# Minibinder design against UPF0250 protein D6694_13415

The target was UPF0250 protein D6694_13415 from Gammaproteobacteria.

Target sequence: MTSEELLQFPCDFPLRIMGVACPELLDDVMSTIQKHAPGDYQPQVHASAKGNYHAIRVTIRATSREQLDALYHELVSLKHVKVVL

Starting binder: NEDFDEELLKDLYSFLFSDDSYEDLLISIVYAAEVPGRKKGIIALLDSLEKIAKREGDEKSEKVIKEFKRIISQ

Computed backbone of the complex, before any changes:
């Protein structure tokens, strides 16, 4: 099973990001998303039990495989981001 | 080692397996594993999450994680 079998563009893609809990995390993530996939998004943020990590859920509009790949690669490079799924 | 510290892994486990639909999680895992250079890291992450599922006695999540590993390893 491949992503070509599961994804047809354009689509709504459910991004999941975990990173270090800091004021910049959400802004850096959303700035990157707006650069690659401009839109009106409603990210949901959850603090970890001890508050050292934040979890972000945001469904983005993915218009092509190339756009999603570029967004993913930039998200994983962000200073405070630990996991992108 | 500290690549996946225990707090991060426990929070991620809860984040992924509490409210997510199987289909949305499957799509994200399959996509992430196909990003060049990422497959081994995704498998290692799933291995770590499987250990948590076993430790917690969470048989449903353990089965799901094993299935994801089988799918992306094909």
């Amino acid at each position: 099973m491949t992503s070509e079998e599961l994804l047809q563009f354009p689509c709504d893609f459910p991004l999941r990001i975990m990173g270090v809990a800091c004021p910049e995390l959400l802004d850096d993530v959303m700035s990157t998303i707006q650069k690659h996939a401009p839109g009106d998004y409603q990210p949901q943020v959850h603090a970890s039990a001890k508050g050292n990590y934040h979890a972000i859920r945001v469904t983005i509009r993915a218009t092509s495989r190339e756009q999603l790949d570029a967004l993913y690669h930039e998200l994983v490079s962000l200073k405070h981001v630990k996991v992108v799924l | 080692n500290e690549d996946f510290d225990e707090e991060l892994l426990k929070d991620l486990y809860s984040f992924l397996f509490s409210d997510d639909s199987y289909e949305d999680l499957l799509i994200s895992i399959v996509y992430a594993a196909e990003v060049p250079g990422r497959k081994k890291g995704i498998i290692a992450l799933l291995d770590s999450l499987e250990k948590i599922a076993k430790r917690e006695g969470d048989e449903k999540s353990e089965k799901v994680i094993k299935e994801f590993k089988r799918i992306i390893s094909q």

Every structure and binding outcome here came from computation, not experiment.

## Helices 1 and 2 of the binder

Once E34→R/I42→Q was made, the predicted interaction with the target stayed about the same, and the starting binder remained the template, the best design so far. At the end of binder helix 2, E34 had hydrogen-bonded to target S3 and formed a salt bridge with target R65. Arginine gave these up but bonded to the backbone of target M1 and T2, which may have compensated. Binder position 42 only grazed the target in either form.

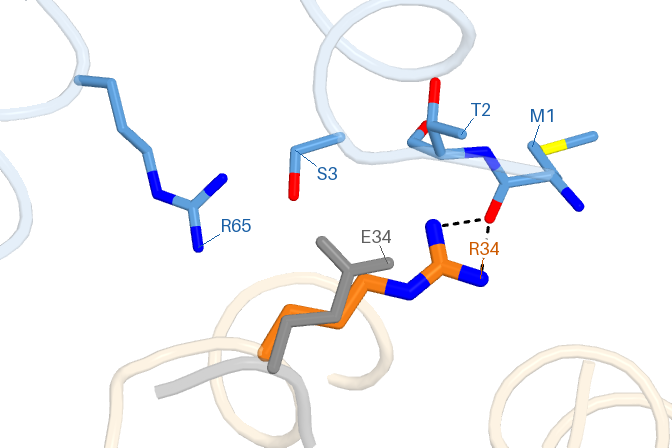
E34→R beside target M1, T2, S3 and R65, with the old side chain gray, the new one orange and target residues blue. Only one of the repeated predictions is pictured each time, with dashes for its possible hydrogen bonds; the description keeps to bonds found in a majority of the models.

Upon L8→R/F15→M, the complex was predicted to form less readily, and the mutant was dropped. In binder helix 1, F15 had lain across target strand residues R16, M18, A55 and R57, whereas methionine reached only A55. Binder R8 kept the leucine's contacts with target M18, Y53 and K82, but put a positive charge on a largely nonpolar patch beside a lysine. Either change could have been responsible.

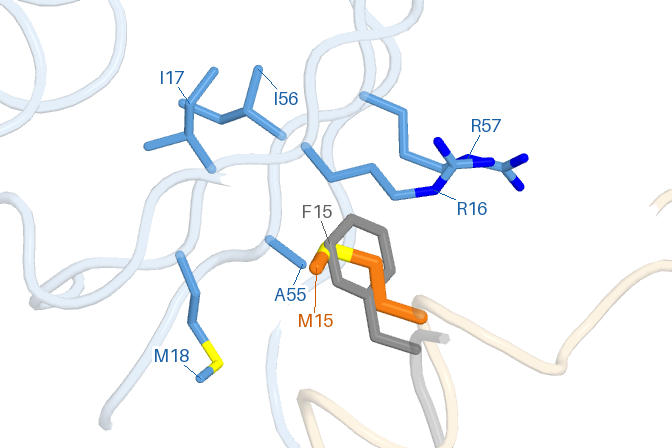
F15→M with target R16, M18, A55 and R57.

Per the model, L8→V/E34→P probably impaired recognition of the target severely. The shorter valine at binder position 8 no longer reached target K82. Binder P34 still touched target S3 but lost the glutamate's hydrogen bonds and salt bridge. Since arginine had been tolerated there, losing the salt bridge seemed an incomplete explanation; proline may also have distorted the end of the helix.

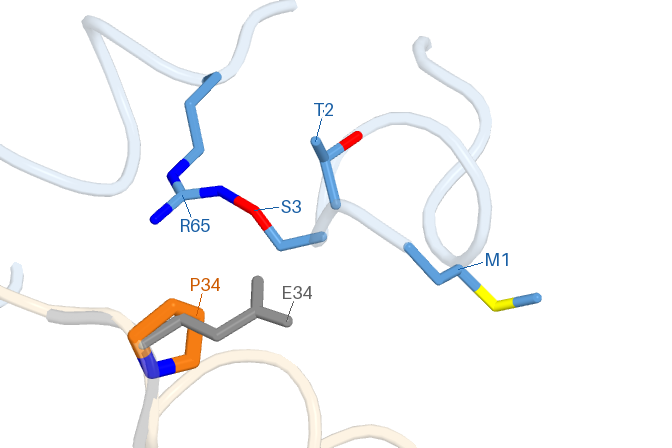
E34→P with target M1, T2, S3 and R65.

The Y31→R/L45→Q substitutions reduced predicted affinity for the target. Y31, in binder helix 2, had nestled among target L7, F13, R65, L68 and Y72 while hydrogen-bonding to target D69. Arginine formed a salt bridge with D69, but lost L68 and Y72 and brought a like charge close to R65. The pocket seemed better suited to a ring, although binder Q45 also lost the leucine's faint contact with target V83 and L85.

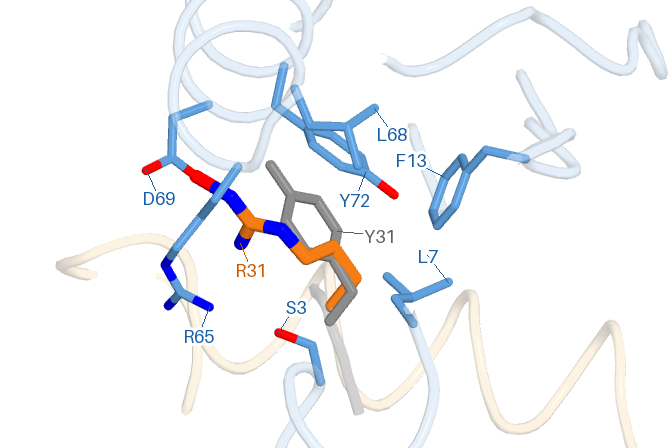
Y31→R with target L7, F13, R65, L68, D69 and Y72.

Once V30→W/V35→M was made, the modelled interaction was undermined. Binder W30 kept target S3 and L6 and traded T2 for M1, while M35, in the loop after helix 2, still lay against target Y72 and H73. The salt bridge from binder E34 to target R65 disappeared. The extra bulk may have disturbed the fit, but the contacts gave no clear cause.

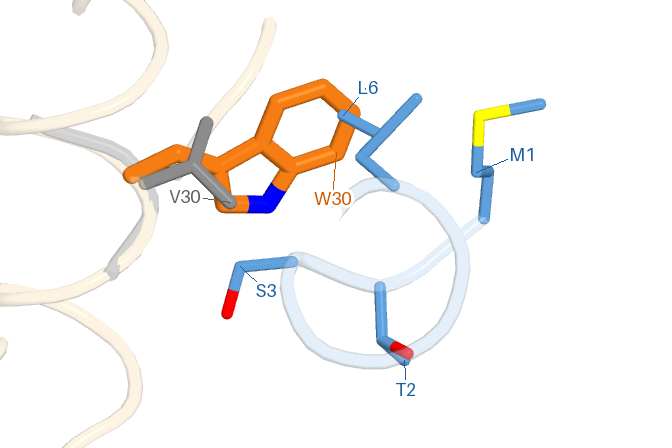
V30→W with target M1, T2, S3 and L6.

## The target's strands and helical pocket

Upon D5→E/F15→Y, the complex was predicted to form about as readily, so the template stayed. Binder Y15 kept the ring's contacts with target R16, A55 and R57 and hydrogen-bonded to R57, though it left M18. In the binder's N-terminal loop, E5 lost the aspartate's hydrogen bond to target Y53. Neighbouring binder F4 engaged Y53 instead, perhaps offsetting the loss.

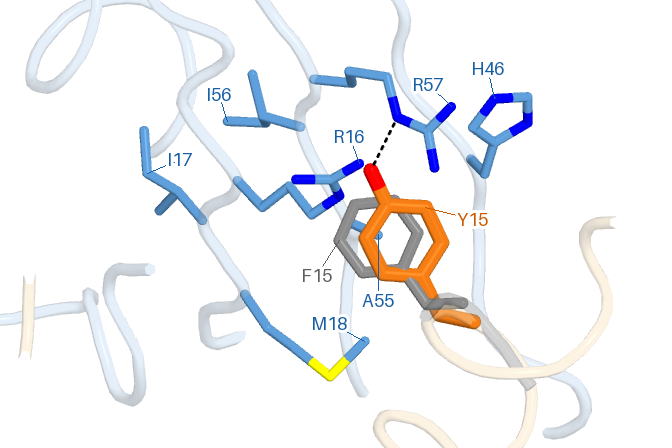
F15→Y with target R16, M18, A55 and R57.

Per the model, L16→Y/Y31→Q probably impaired recognition. Binder Y16 kept target L85 and added R16. Binder Q31 retained much of its pocket, but lost target L7 and the hydrogen bonds to target L68 and D69. Both replacements of Y31 thus appeared in poorer mutants, suggesting a need for its ring and hydroxyl, though neither was tested alone.

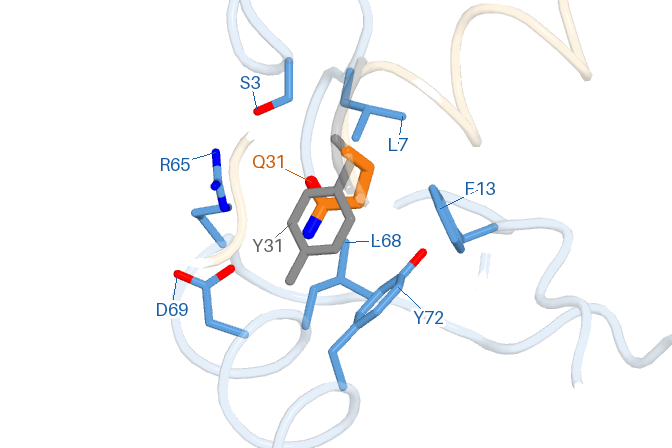
Y31→Q with target L7, F13, R65, L68, D69 and Y72.

The L8→Y/D20→Y substitutions were roughly neutral for predicted affinity and were not kept. Binder Y8 covered the same target M18, Y53 and K82 as leucine, so a ring could fit there. In the loop between binder helices 1 and 2, Y20 abandoned the aspartate's salt bridges to target R16 and R57. Those bridges were either dispensable or balanced by a gain elsewhere.

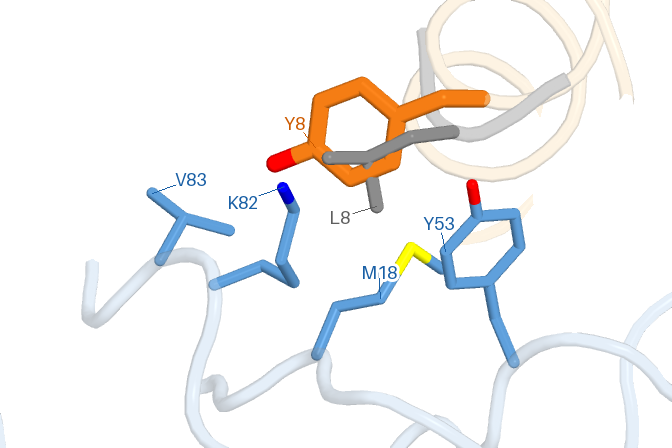
L8→Y with target M18, Y53, K82 and V83.

Once D5→V/L8→R was made, the computed interaction was undermined. Binder V5 could not hydrogen-bond to target Y53, and binder R8 placed its charge close to target K82. A similar loss at position 5 had been tolerated earlier, whereas R8 had now featured in two weaker mutants, making charge repulsion the likelier cause.

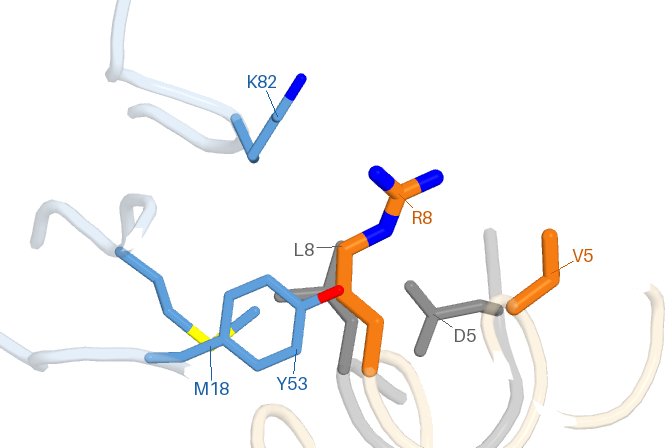
L8→R and D5→V with target M18, Y53 and K82.

Upon F15→D/D24→S, the complex was predicted to form more readily, and this mutant became the template. Binder D15 gave up the ring's broad packing but kept the backbone hydrogen bond to target R57 and added a salt bridge to it. In binder helix 2, D24 had rested on target P14, and serine hydrogen-bonded to target R16. Polar partners apparently suited these arginines, which might explain why methionine at 15, offering neither ring nor charge, had appeared in a poorer mutant. The gain could not be assigned to either change alone.

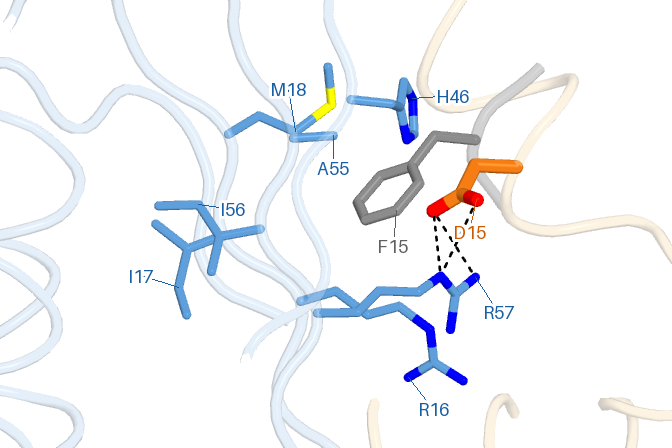
F15→D with target R16, M18, A55 and R57.

Per the model, L8→F/R38→L probably enhanced recognition, and both changes were carried into the template. Binder F8 kept target M18, Y53 and K82 and also reached V83, plausibly filling the nonpolar patch more fully. In binder helix 3, L38 touched target Y72 and V76 just as arginine had, but without holding a charge against them. Either change, or both, could have helped.

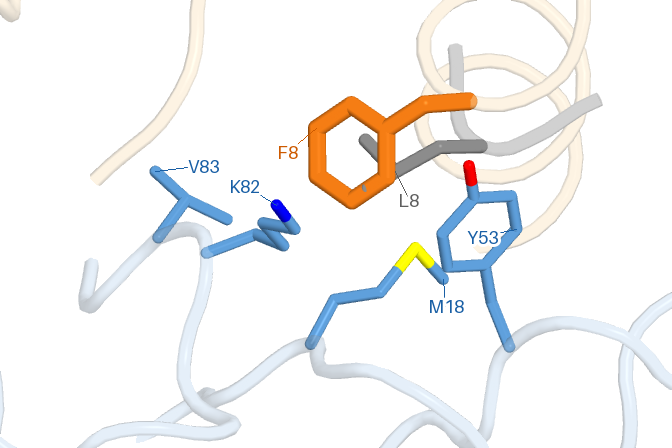
L8→F with target M18, Y53, K82 and V83.

## The loop after binder helix 2

The F8→Y/P36→I substitutions sharply reduced predicted affinity. Binder Y8 kept all the phenylalanine's contacts. Binder P36 had packed against target H73 and formed a backbone hydrogen bond with it, while isoleucine hardly reached it. Tyrosine at 8 had been tolerated before, so losing the proline, which may have held the loop in shape, was the stronger suspect. A cost from the added hydroxyl could not be excluded.

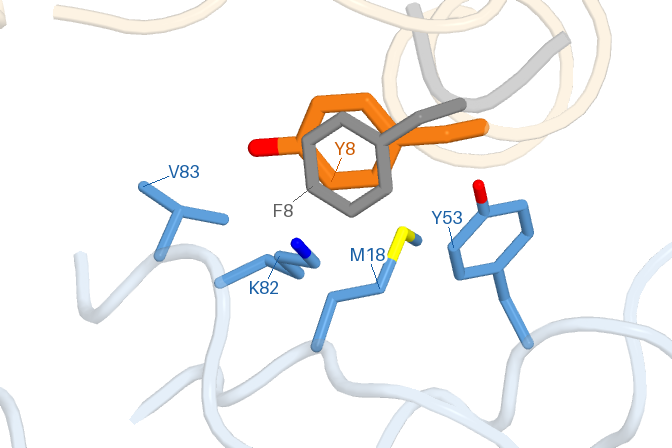
F8→Y with target M18, Y53, K82 and V83.

Once V35→T/E59→K was made, the predicted interaction was badly undermined. Binder V35 had lain against D69, Y72 and H73 on a target helix, and threonine kept only H73. The two side chains are similar in size, which pointed to the polar hydroxyl as the problem. Position 59, in binder helix 4, made no lasting target contact in either form, though its charge reversal could have acted indirectly.

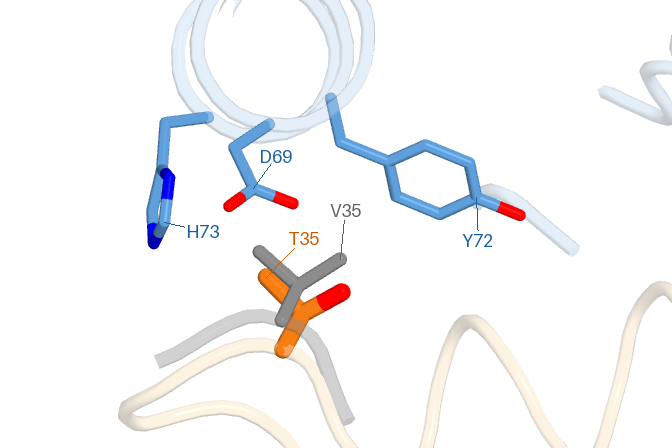
V35→T with target D69, Y72 and H73.

Upon D5→S/V35→T, the complex was predicted to form less readily. Binder T35 now only brushed target R65 and D69, and binder P36 lost its packing against target H73. Binder S5 also gave up the hydrogen bond to target Y53, so the loop was not the only possible cause.

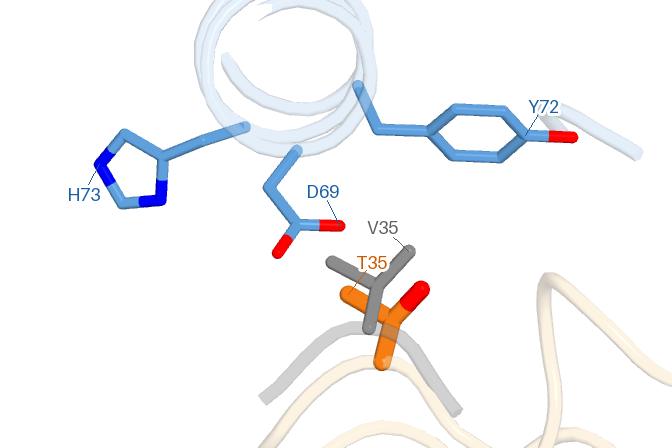
V35→T with target D69, Y72 and H73.

Per the model, S21→D/V35→T probably impaired recognition severely. Binder D21, just before helix 2, gained a salt bridge with target R16. However, binder T35 kept only target Y72, and binder L38 lost contact with that ring. Three poorer mutants with different partner changes shared T35, strongly suggesting that this position needed valine's nonpolar surface.

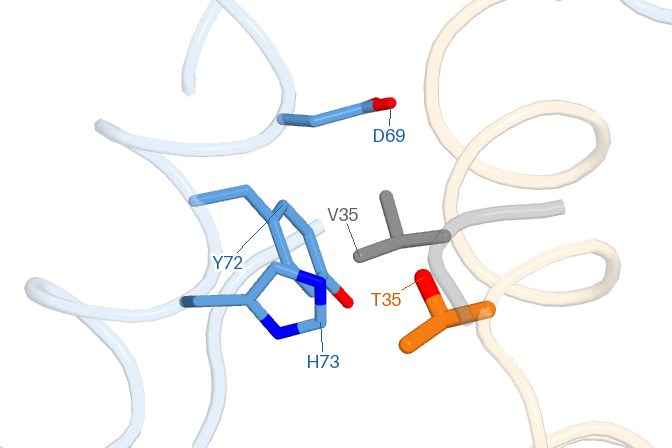
V35→T with target D69, Y72 and H73.

## Around target S48 and L85

The D11→L/L16→Q substitutions reduced predicted affinity. In binder helix 1, L11 touched target S48, Y53, H54 and A55, but lost the aspartate's hydrogen bond to S48 and its contact with target M18. Binder Q16 slipped away from target L85, which leucine had packed against. The wider reach at 11 apparently did not make up for these losses.

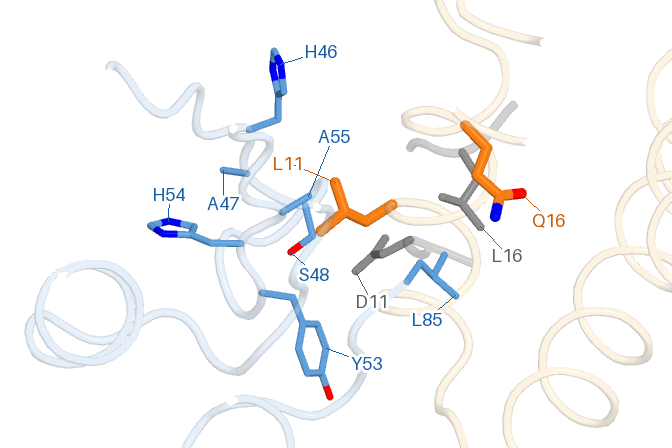
D11→L and L16→Q with target S48, Y53, H54, A55 and L85.

Once L25→K/A32→G was made, the modelled interaction was undermined. In binder helix 2, L25 had rested on target R16, while lysine scarcely touched it, perhaps because both are positive. Binder A32 had met target Y72 and L85, and glycine left only a faint contact with Y72. Glycine may also have loosened the helix.

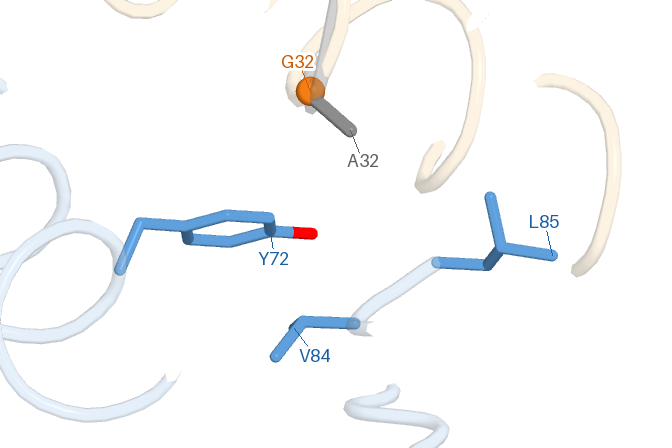
A32→G with target Y72, V84 and L85.

## The resulting interface

The best design carried L8→F/F15→D/D24→S/R38→L. It was predicted to bind better than the starting binder, with a confidently modelled interface.

Final binder: NEDFDEEFLKDLYSDLFSDDSYESLLISIVYAAEVPGLKKGIIALLDSLEKIAKREGDEKSEKVIKEFKRIISQ

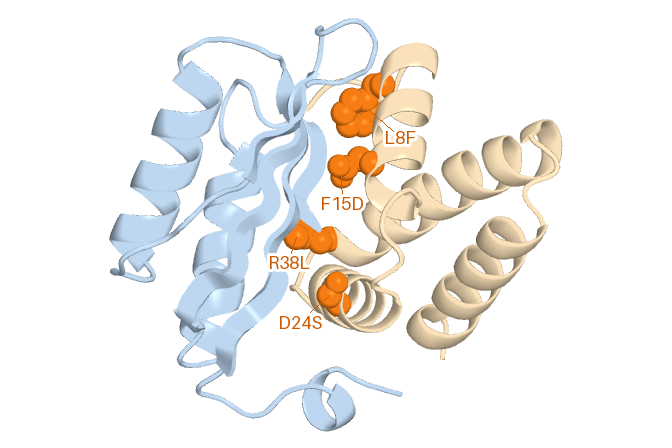
The whole final complex, with the target pale blue, the binder pale orange and the side chains that differ from the start as orange spheres.

Changes always came in pairs, so preferences at single positions were inferences. Along the target's strands, the predictions favored phenylalanine at binder position 8 over target M18, Y53, K82 and V83. They also favored keeping binder D11 against target S48 and binder L16 against target L85. Target R57 and R16 were best served by aspartate at binder position 15 and serine at 24, with leucine retained at 25.

On the target's helical side, the predictions favored binder Y31 in the pocket formed by target L7, F13, R65, L68, D69 and Y72. Around target Y72, H73 and V76, they favored compact nonpolar residues: binder A32, V35, P36 and L38. Binder positions 20 and 34 appeared more forgiving of a change in charge.

The predictions argued against a positive charge at binder positions 8, 25 or 31, each near a basic target residue. They also disfavored added bulk at 30 and 35 together, glycine at 32, proline at 34, replacing P36 and, most consistently, threonine at 35.